# Reading the interface between a minibinder and a mycobacterial protein

The starting design is an 81-residue minibinder that lays a four-stranded sheet against the strands and adjoining loops of its target, a pyridoxamine 5'-phosphate oxidase family protein from Mycobacterium. All structures and binding effects described here are computed estimates that would need confirmation by experiment.

Target: MAEDELAEFLAQGPAGAICVVDADGGLLALPAQVVDFSTGTIDVVVEGVNGDVAKHAHIEACVVTDTFTAYQDIRGAIMQGTVVWPPAADDVATLTVSRTLTFSFVDA

Starting design: LLEEKEKHRIPAFKSPDGDYQYDAVVLYDKKAGLAMFVVAEKNLADPNDPALNAYYRPAPAKSLEEAVEKLREFVQEVVNQ

The two are predicted to dock like this:
């Protein structure tokens, strides 16, 4: 997926999951959706966040998204980086992306 | 939209030897008949190992129940790998 093609993909607000290690050392894979992006960051809204948390920390995270289109047309991205966790009251987390893997499952 | 997807989580669990922790989720799009499976993995035994791995698989599914069954199968493959 070309760089301008990645921006087009992210602009569609793709759904997926965010993987994080929470403050207690517990592992979470939670539903998420891209709601904004800029150079080197994406903003995701996250479902199932416990809102009763006193501290926020920079932790490693991974966001996985795809197009949810017909299997032969699937495009997606896996974005790794750091996030301040847990997110603010609006359940939006900002991932500072350090590595991006894009893919297409078109059979060639 | 995320609200339009059906979801199921398999809450955090450990490998049989206790060395790895997992958490898993499926998102299912009923209109498209497609699911997205994600399994998170963390090595608990070695702090020098990468802190977080994510395994991804898309697949067709006819229902959320079928998607959940496929999630369980994917989790088993990851745990046994």
């Amino acid at each position: 997926m070309a760089e301008d093609e990645l921006a087009e993909f992210l602009a569609q607000g793709p759904a997926g999951a965010i993987c994080v290690v929470d403050a207690d050392g517990g592992l979470l894979a939670l539903p998420a959706q891209v709601v904004d992006f800029s150079t080197g960051t994406i903003d995701v809204v996250v479902e199932g966040v416990n809102g009763d948390v006193a501290k926020h920390a920079h932790i490693e995270a991974c966001v996985v998204t795809d197009t949810f289109t017909a299997y032969q047309d699937i495009r997606g991205a896996i974005m790794q980086g750091t996030v301040v966790w847990p997110p603010a009251a609006d359940d939006v987390a900002t991932l500072t992306v350090s590595r991006t893997l894009t893919f297409s499952f078109v059979d060639a | 939209l995320l609200e339009e997807k059906e979801k199921h989580r398999i809450p955090a669990f450990k490998s049989p030897d206790g060395d790895y922790q997992y958490d898993a989720v499926v998102l299912y799009d009923k209109k498209a008949g497609l699911a997205m499976f994600v399994v998170a993995e963390k090595n608990l035994a070695d702090p020098n190992d990468p802190a977080l791995n994510a395994y991804y698989r898309p697949a067709p599914a006819k229902s959320l129940e079928e998607a959940v069954e496929k999630l369980r199968e994917f989790v088993q493959e990851v745990v046994n790998q």

The binder's N-terminal loop and first strand reach the target around P31, Q33 and E47, and its second strand runs along target L27 to P31. The third strand covers target A17, C19 and V64, while the fourth extends toward target Y71, F103 and F105. Each design is compared with the incumbent, the best design up to that point.

## The loop before strand 4

L52V shortens a binder loop residue that rests on target C19 and A61. This substitution tends to improve predicted binding. Valine keeps those neighbours, adds target E60 and C62, and makes a backbone hydrogen bond to target Q80. Farther away, binder Q21 gains a hydrogen bond to the backbone of target G25, so the shorter side chain may let the whole sheet settle closer. L52V is carried forward.

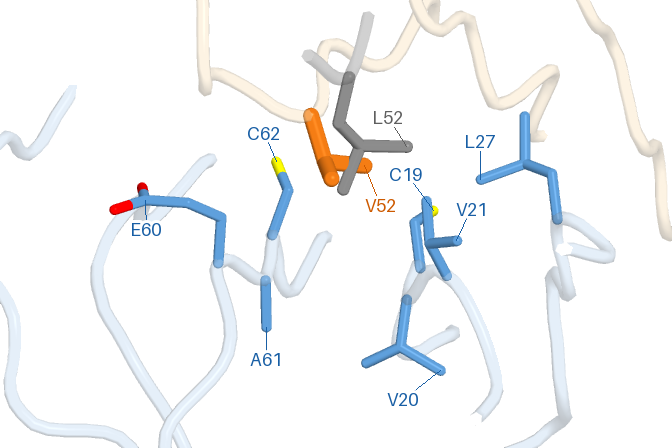
L52V beside target C19, E60, A61 and C62, with the old side chain in gray, the new one in orange and target residues in blue. Dashes in these pictures mark polar contacts in a single prediction; the text counts only contacts that most of the models share.

## Across the sheet

D23A removes a carboxylate from binder strand 2, where aspartate lies against target L27, L28 and A29 and hydrogen-bonds to the A29 backbone. Predicted affinity is improved. Alanine retains target L27 and L28, and binder A12 and K42 now reach target L27 too. Burying a charge among these nonpolar residues probably costs more than the hydrogen bond repays. The incumbent now carries L52V+D23A.

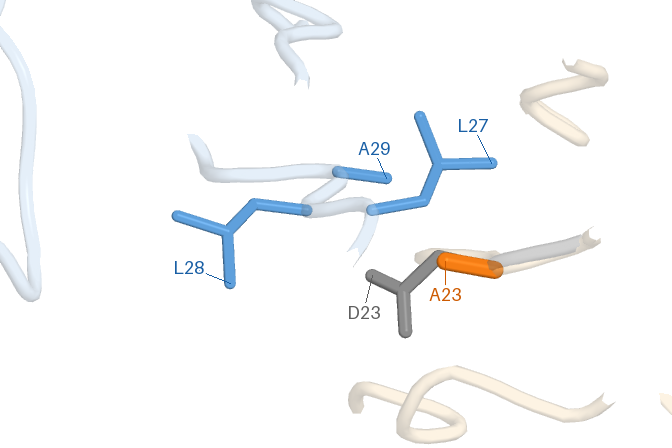
D23A beside target L27, L28 and A29.

P60Y replaces a proline in binder strand 4 that has no lasting contact with the target. Here the substitution keeps modelled binding about steady. Tyrosine leans on target Y71 and hydrogen-bonds to its backbone, but these peripheral contacts may only offset the loss of proline's rigidity. The incumbent stays.

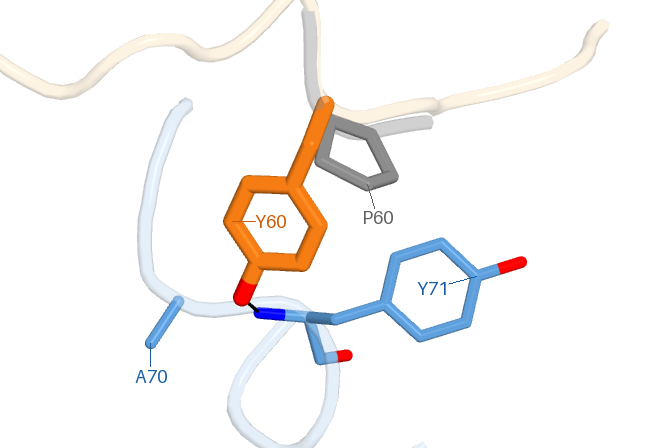
P60Y with target A70 and Y71.

L34Y+E41W puts aromatic rings into binder strand 3, where L34 sits against target F68 and E41 only grazes target L27. Predicted binding, given this pair, drops sharply. The variant cannot be placed reliably on the target, so its contacts are unknown and neither substitution can be blamed alone. Both are discarded.

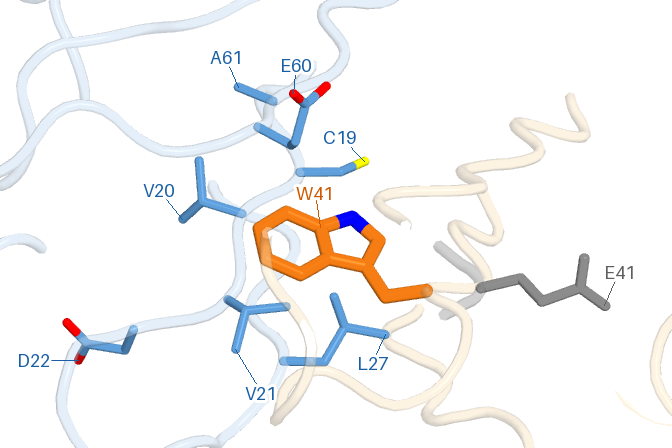
E41W, with the variant laid onto the earlier design's pose, near target C19, V21, L27 and E60.

## The N-terminal loop and strand 2

Consider K5M, at a binder loop lysine that touches target A15. It tends to worsen computed binding greatly and is not kept. Methionine retains target A15 and adds F68, so the contacts do not explain the loss. One possibility is that lysine's charge is useful near the acidic target D66.

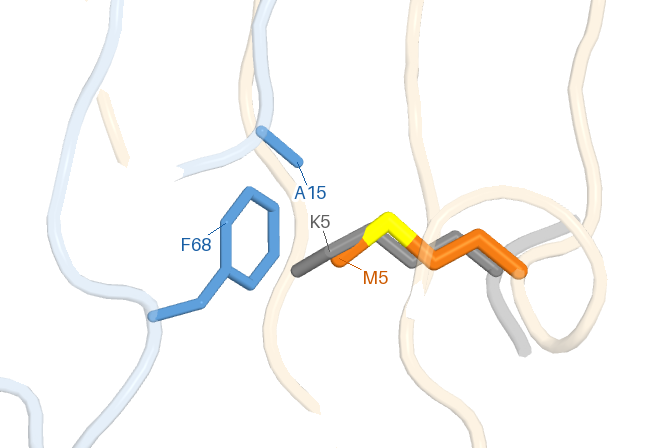
K5M with target A15 and F68.

A24W enlarges a residue of binder strand 2 that only brushes target A29. Predicted affinity is severely compromised. Tryptophan makes no better contact, while binder Q21 loses its hold on target G26 and its hydrogen bonds to the backbone of target G25 and L27. The ring probably disturbs how the strand sits, and the incumbent keeps alanine.

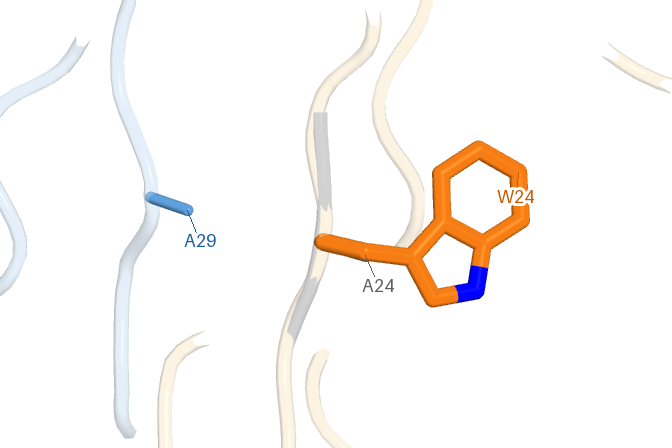
A24W next to target A29.

L27P alters the binder's own L27, a strand 2 residue lying over target G16. Here the substitution lowers predicted binding steeply. Proline hardly reaches that glycine, and binder L2 loses target P31 and A32 along with its backbone hydrogen bond to target Q33. Proline lacks an amide hydrogen and fits poorly within a sheet, so a distorted strand may dislodge the neighbouring loop. Leucine stays.

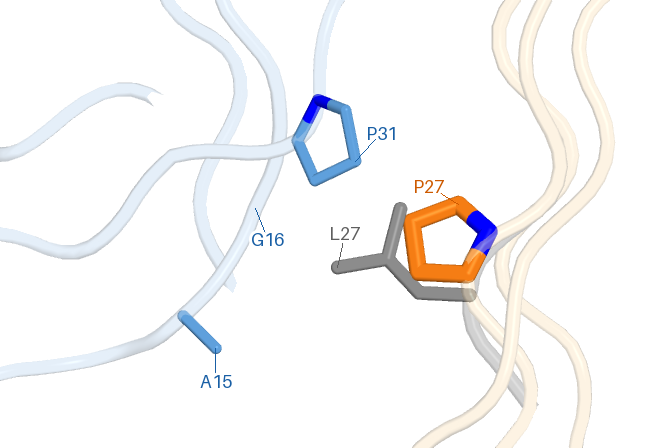
Binder L27P with target A15, G16 and P31.

## The rim of the interface

A32L+A51R changes two binder loops: A32 touches target F68, and A51 lies at the fringe of target E60 and Q80. Modelled binding stays roughly level. Leucine and arginine make much the same contacts as the alanines, suggesting that their extra atoms mostly face solvent. Neither is adopted.

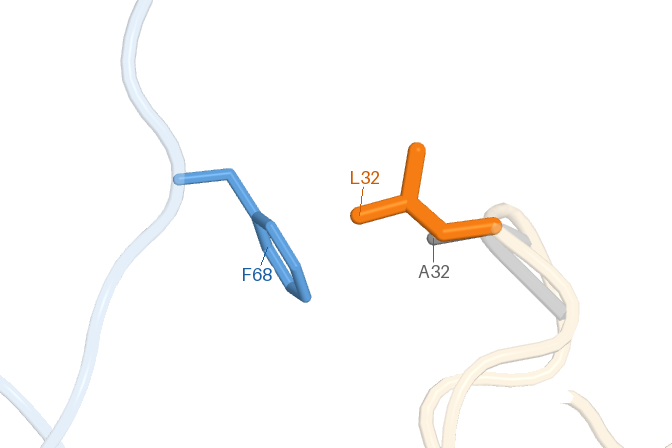
Binder A32L beside target F68.

Consider K5Y+K42Y, which replaces binder lysines resting on target A15 and on target V21 and L27, respectively. The pair tends to worsen predicted binding. The tyrosines keep those partners, but despite some gains elsewhere, binder L2 loses its backbone hydrogen bond to target Q33 and binder M36 leaves target V64 and T65. Added bulk or lost charge at either site could be responsible. The incumbent is unchanged.

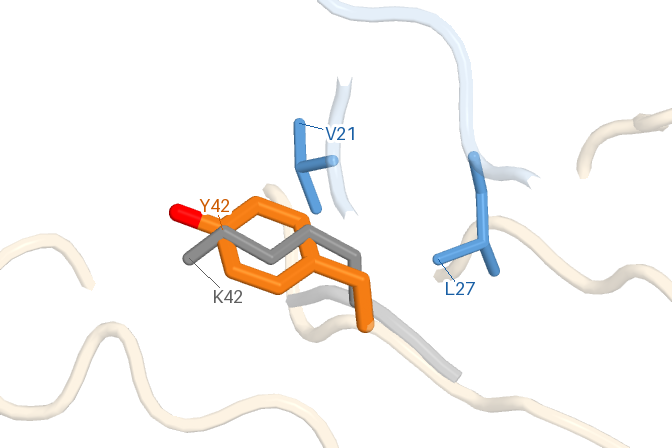
K42Y with target V21 and L27.

## The N-terminus and the middle of strand 3

L1S+M36S introduces two serines. Binder L1 scarcely meets target Q33, whereas binder M36 spreads across target G16, V64, T65 and D66. Computed affinity is improved. Binder S1 remains marginal, S36 trades methionine's packing for a hydrogen bond to target D66, and binder L27 gains target A15. A small hydroxyl plausibly suits the carboxylate better than a long nonpolar chain does, although the effects of the two substitutions cannot be separated. Both join L52V and D23A in the incumbent.

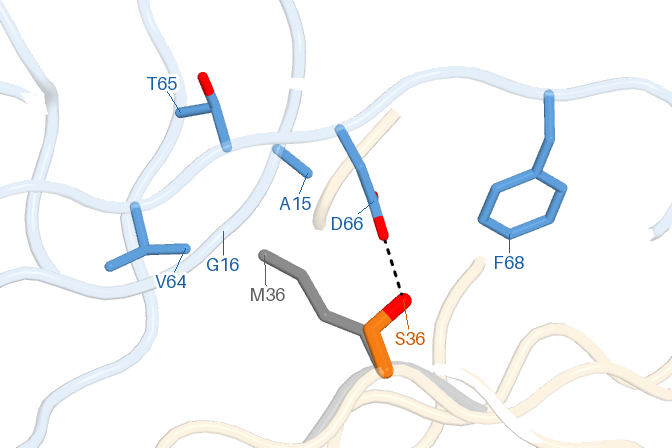
M36S with target G16, V64, T65 and D66.

## Along target L27 to Q33

A24W is now made on this incumbent, in which binder A24 still only skims target A29. Here it lowers predicted binding sharply. Tryptophan gains no real contact, binder R9 loses its hydrogen bond to the backbone of target A29, and binder L27 leaves target A15. Different contacts suffer in the two backgrounds, which suggests a general problem with accommodating the ring. It is set aside again.

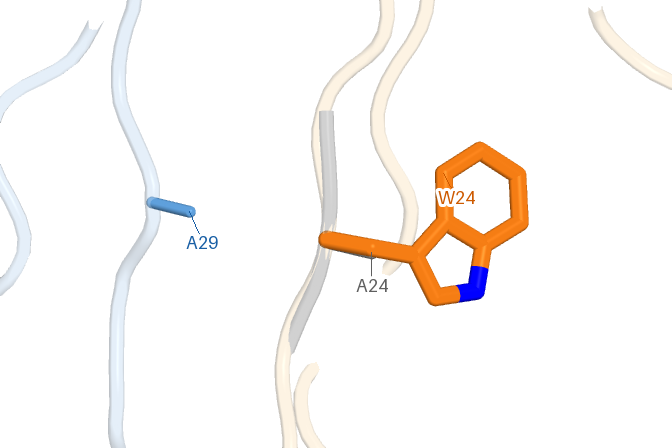
A24W and the neighbouring target A29.

L2Q+A23Y changes both ends of this stretch. Binder L2 nestles among target P31, A32, Q33 and E47, with a backbone hydrogen bond to Q33, while binder A23 meets target L27 and L28. Expected binding, given the pair, drops. Glutamine shifts toward target A15 and hydrogen-bonds to the backbone of target G16 and A32, and binder K5 forms a salt bridge with target D66. Tyrosine reaches target A29, while binder R9 loses its hydrogen bond there and its contact with target L30. The new polar contacts apparently fail to repay those displaced, and neither substitution is kept.

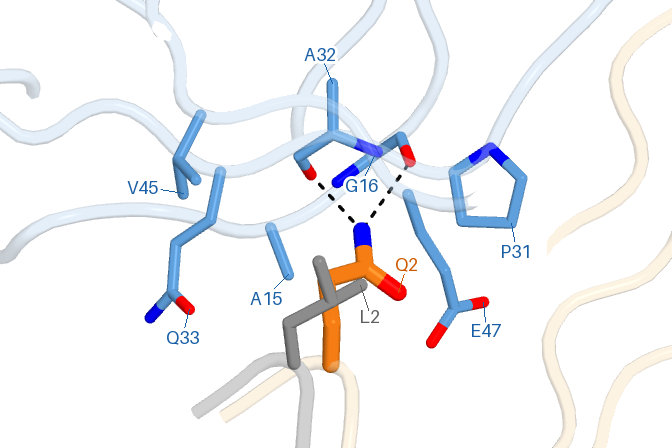
L2Q among target A15, G16, P31, A32, Q33 and E47.

## Around target E60 and G25

A51H alters the binder loop alanine that just reaches target E60. Predicted affinity is essentially unaltered. Histidine is as loosely engaged as arginine is at this position, which probably offers little for a side chain to grip. The incumbent stands.

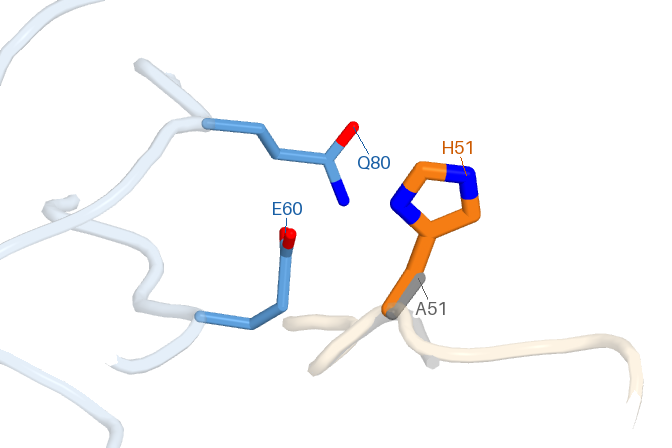
A51H near target E60 and Q80.

Q21M+P50K replaces binder Q21, which touches target G26 and L27 and hydrogen-bonds to the backbone of target G25 and L27, and binder P50, which rests on target E60. Here the pair keeps computed binding about steady. Methionine holds only target L27, lysine stays against target E60, and binder K42 loses target L27. Glutamine's hydrogen bonds may be worth little more than bonds to water, or the substitutions may offset each other. Neither is carried forward.

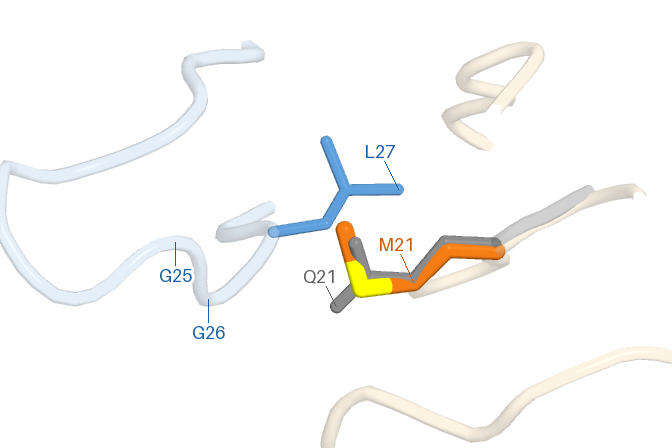
Q21M with target G25, G26 and L27.

P50L changes only the binder proline that lies on target E60. Predicted binding stays about level. Leucine makes just a glancing contact with the glutamate, so close packing here seems to contribute little. The incumbent keeps proline.

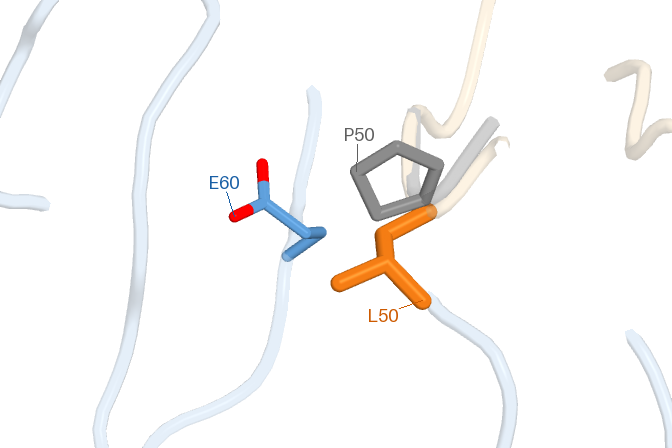
P50L beside target E60.

## Strands 2 and 4

Consider A23L+N53H, where binder A23 contacts target L27 and L28 and binder N53 hydrogen-bonds to target Q80. The pair tends to worsen modelled binding greatly and is dropped. Histidine preserves the bond to target Q80. Leucine extends to target A29, while binder R9 loses target A29 and L30 and binder L2 loses target E47. The same R9 contacts disappear in the design containing A23Y, which points to crowding at position 23, though neither design isolates it.

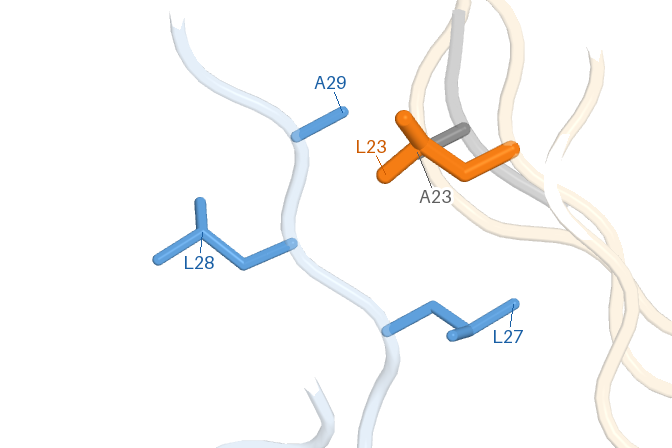
A23L with target L27, L28 and A29.

V25W enlarges a valine in binder strand 2 that fits against target A29 and P31. Predicted affinity is heavily compromised. Tryptophan adds target L30 and a hydrogen bond to the backbone of target A29, but binder R9 loses its own bond to that backbone. Binder L2 also loses its bond to target Q33, and binder K5 leaves target A15. The ring appears to win its contacts by displacing its neighbours, and valine stays.

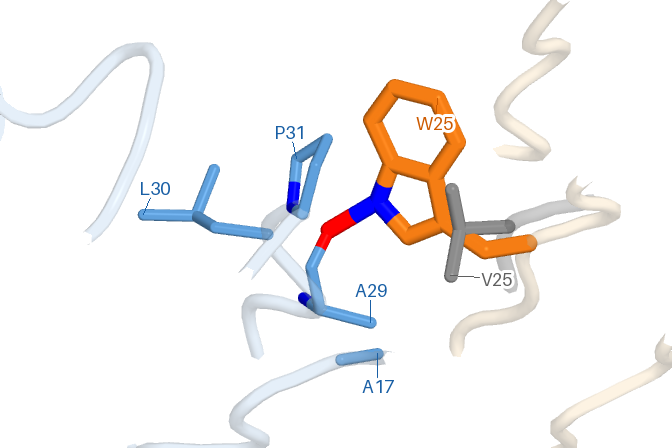
V25W with target A17, A29, L30 and P31.

A54S adds a hydroxyl to a residue of binder strand 4 that sits on target C62. Here the substitution keeps predicted binding roughly steady. Serine retains that contact, and although binder N53 loses its hydrogen bond to target Q80, the bond seems to matter little. The incumbent is retained.

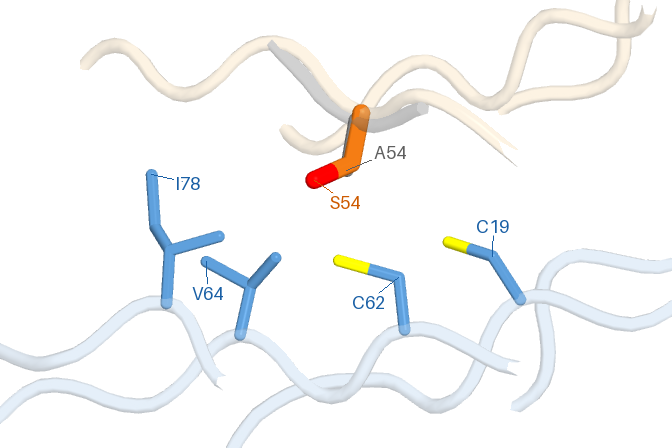
A54S with target C19, C62, V64 and I78.

A24M puts a flexible side chain where the binder's alanine makes only faint contact with target A29. Computed binding drops, though less than with tryptophan. Methionine engages the target no further, while binder Q21 loses target G25 and G26 and binder L27 loses target A15. As with tryptophan, extra volume probably shifts the strand, and the substitution is not kept.

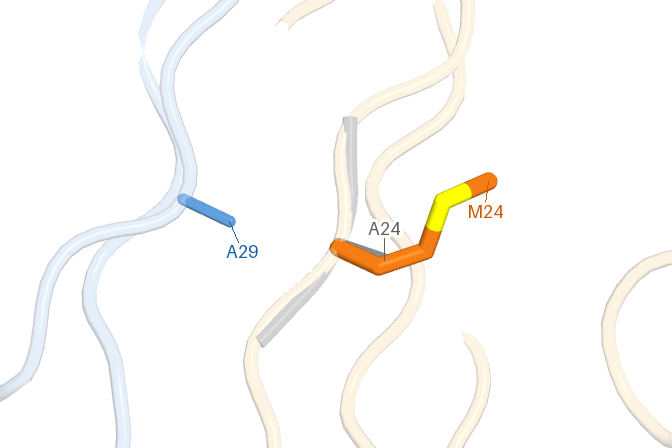
A24M next to target A29.

## The whole interface

The best design carries L1S+D23A+M36S+L52V, and its predicted binding is far better than that of the starting design, with a confidently modelled interface.

Final design: SLEEKEKHRIPAFKSPDGDYQYAAVVLYDKKAGLASFVVAEKNLADPNDPAVNAYYRPAPAKSLEEAVEKLREFVQEVVNQ

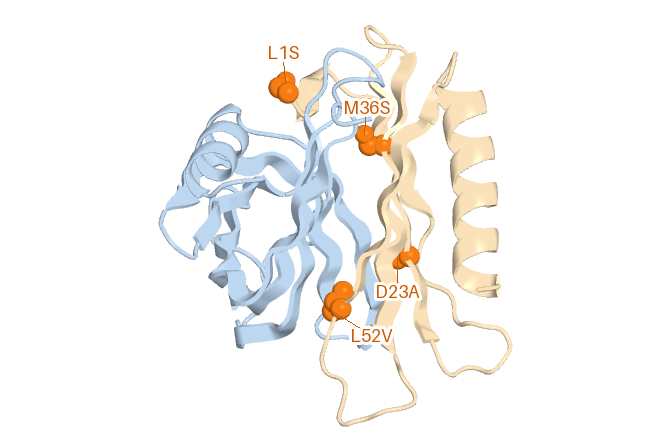
The final complex, with the target in pale blue, the binder in pale orange and side chains that differ from the start as orange spheres.

The predictions favor compact side chains where the binder's sheet meets this target. On binder strand 2, that means alanine at 23 against target L27 and L28, alanine at 24, valine at 25 against target A29 and P31, and leucine at 27 over target G16. They also favor valine at binder position 52, beside target C19 and E60, and serine at 36 facing target D66, with the caveat that this serine is assessed only together with L1S.

Binder L2 and R9 appear to anchor the stretch from target A29 to Q33, since many of the weaker designs lose their contacts, and lysine is preferred to methionine at binder position 5. Binder K7 forms a salt bridge with target E47, while binder L34, V38, A40, Y56 and P58 supply largely nonpolar packing, though no design isolates their contributions. Binder positions 21, 32, 50, 51, 54 and 60 tolerate the substitutions tried without a clear predicted gain.

The predictions disfavor bulk at binder positions 23 to 25, a carboxylate at 23, proline at 27 and the aromatic pairs at 34 and 41 or at 5 and 42. Against this target, they reward side chains that let the whole sheet sit well more than ones that add contacts at a neighbour's expense.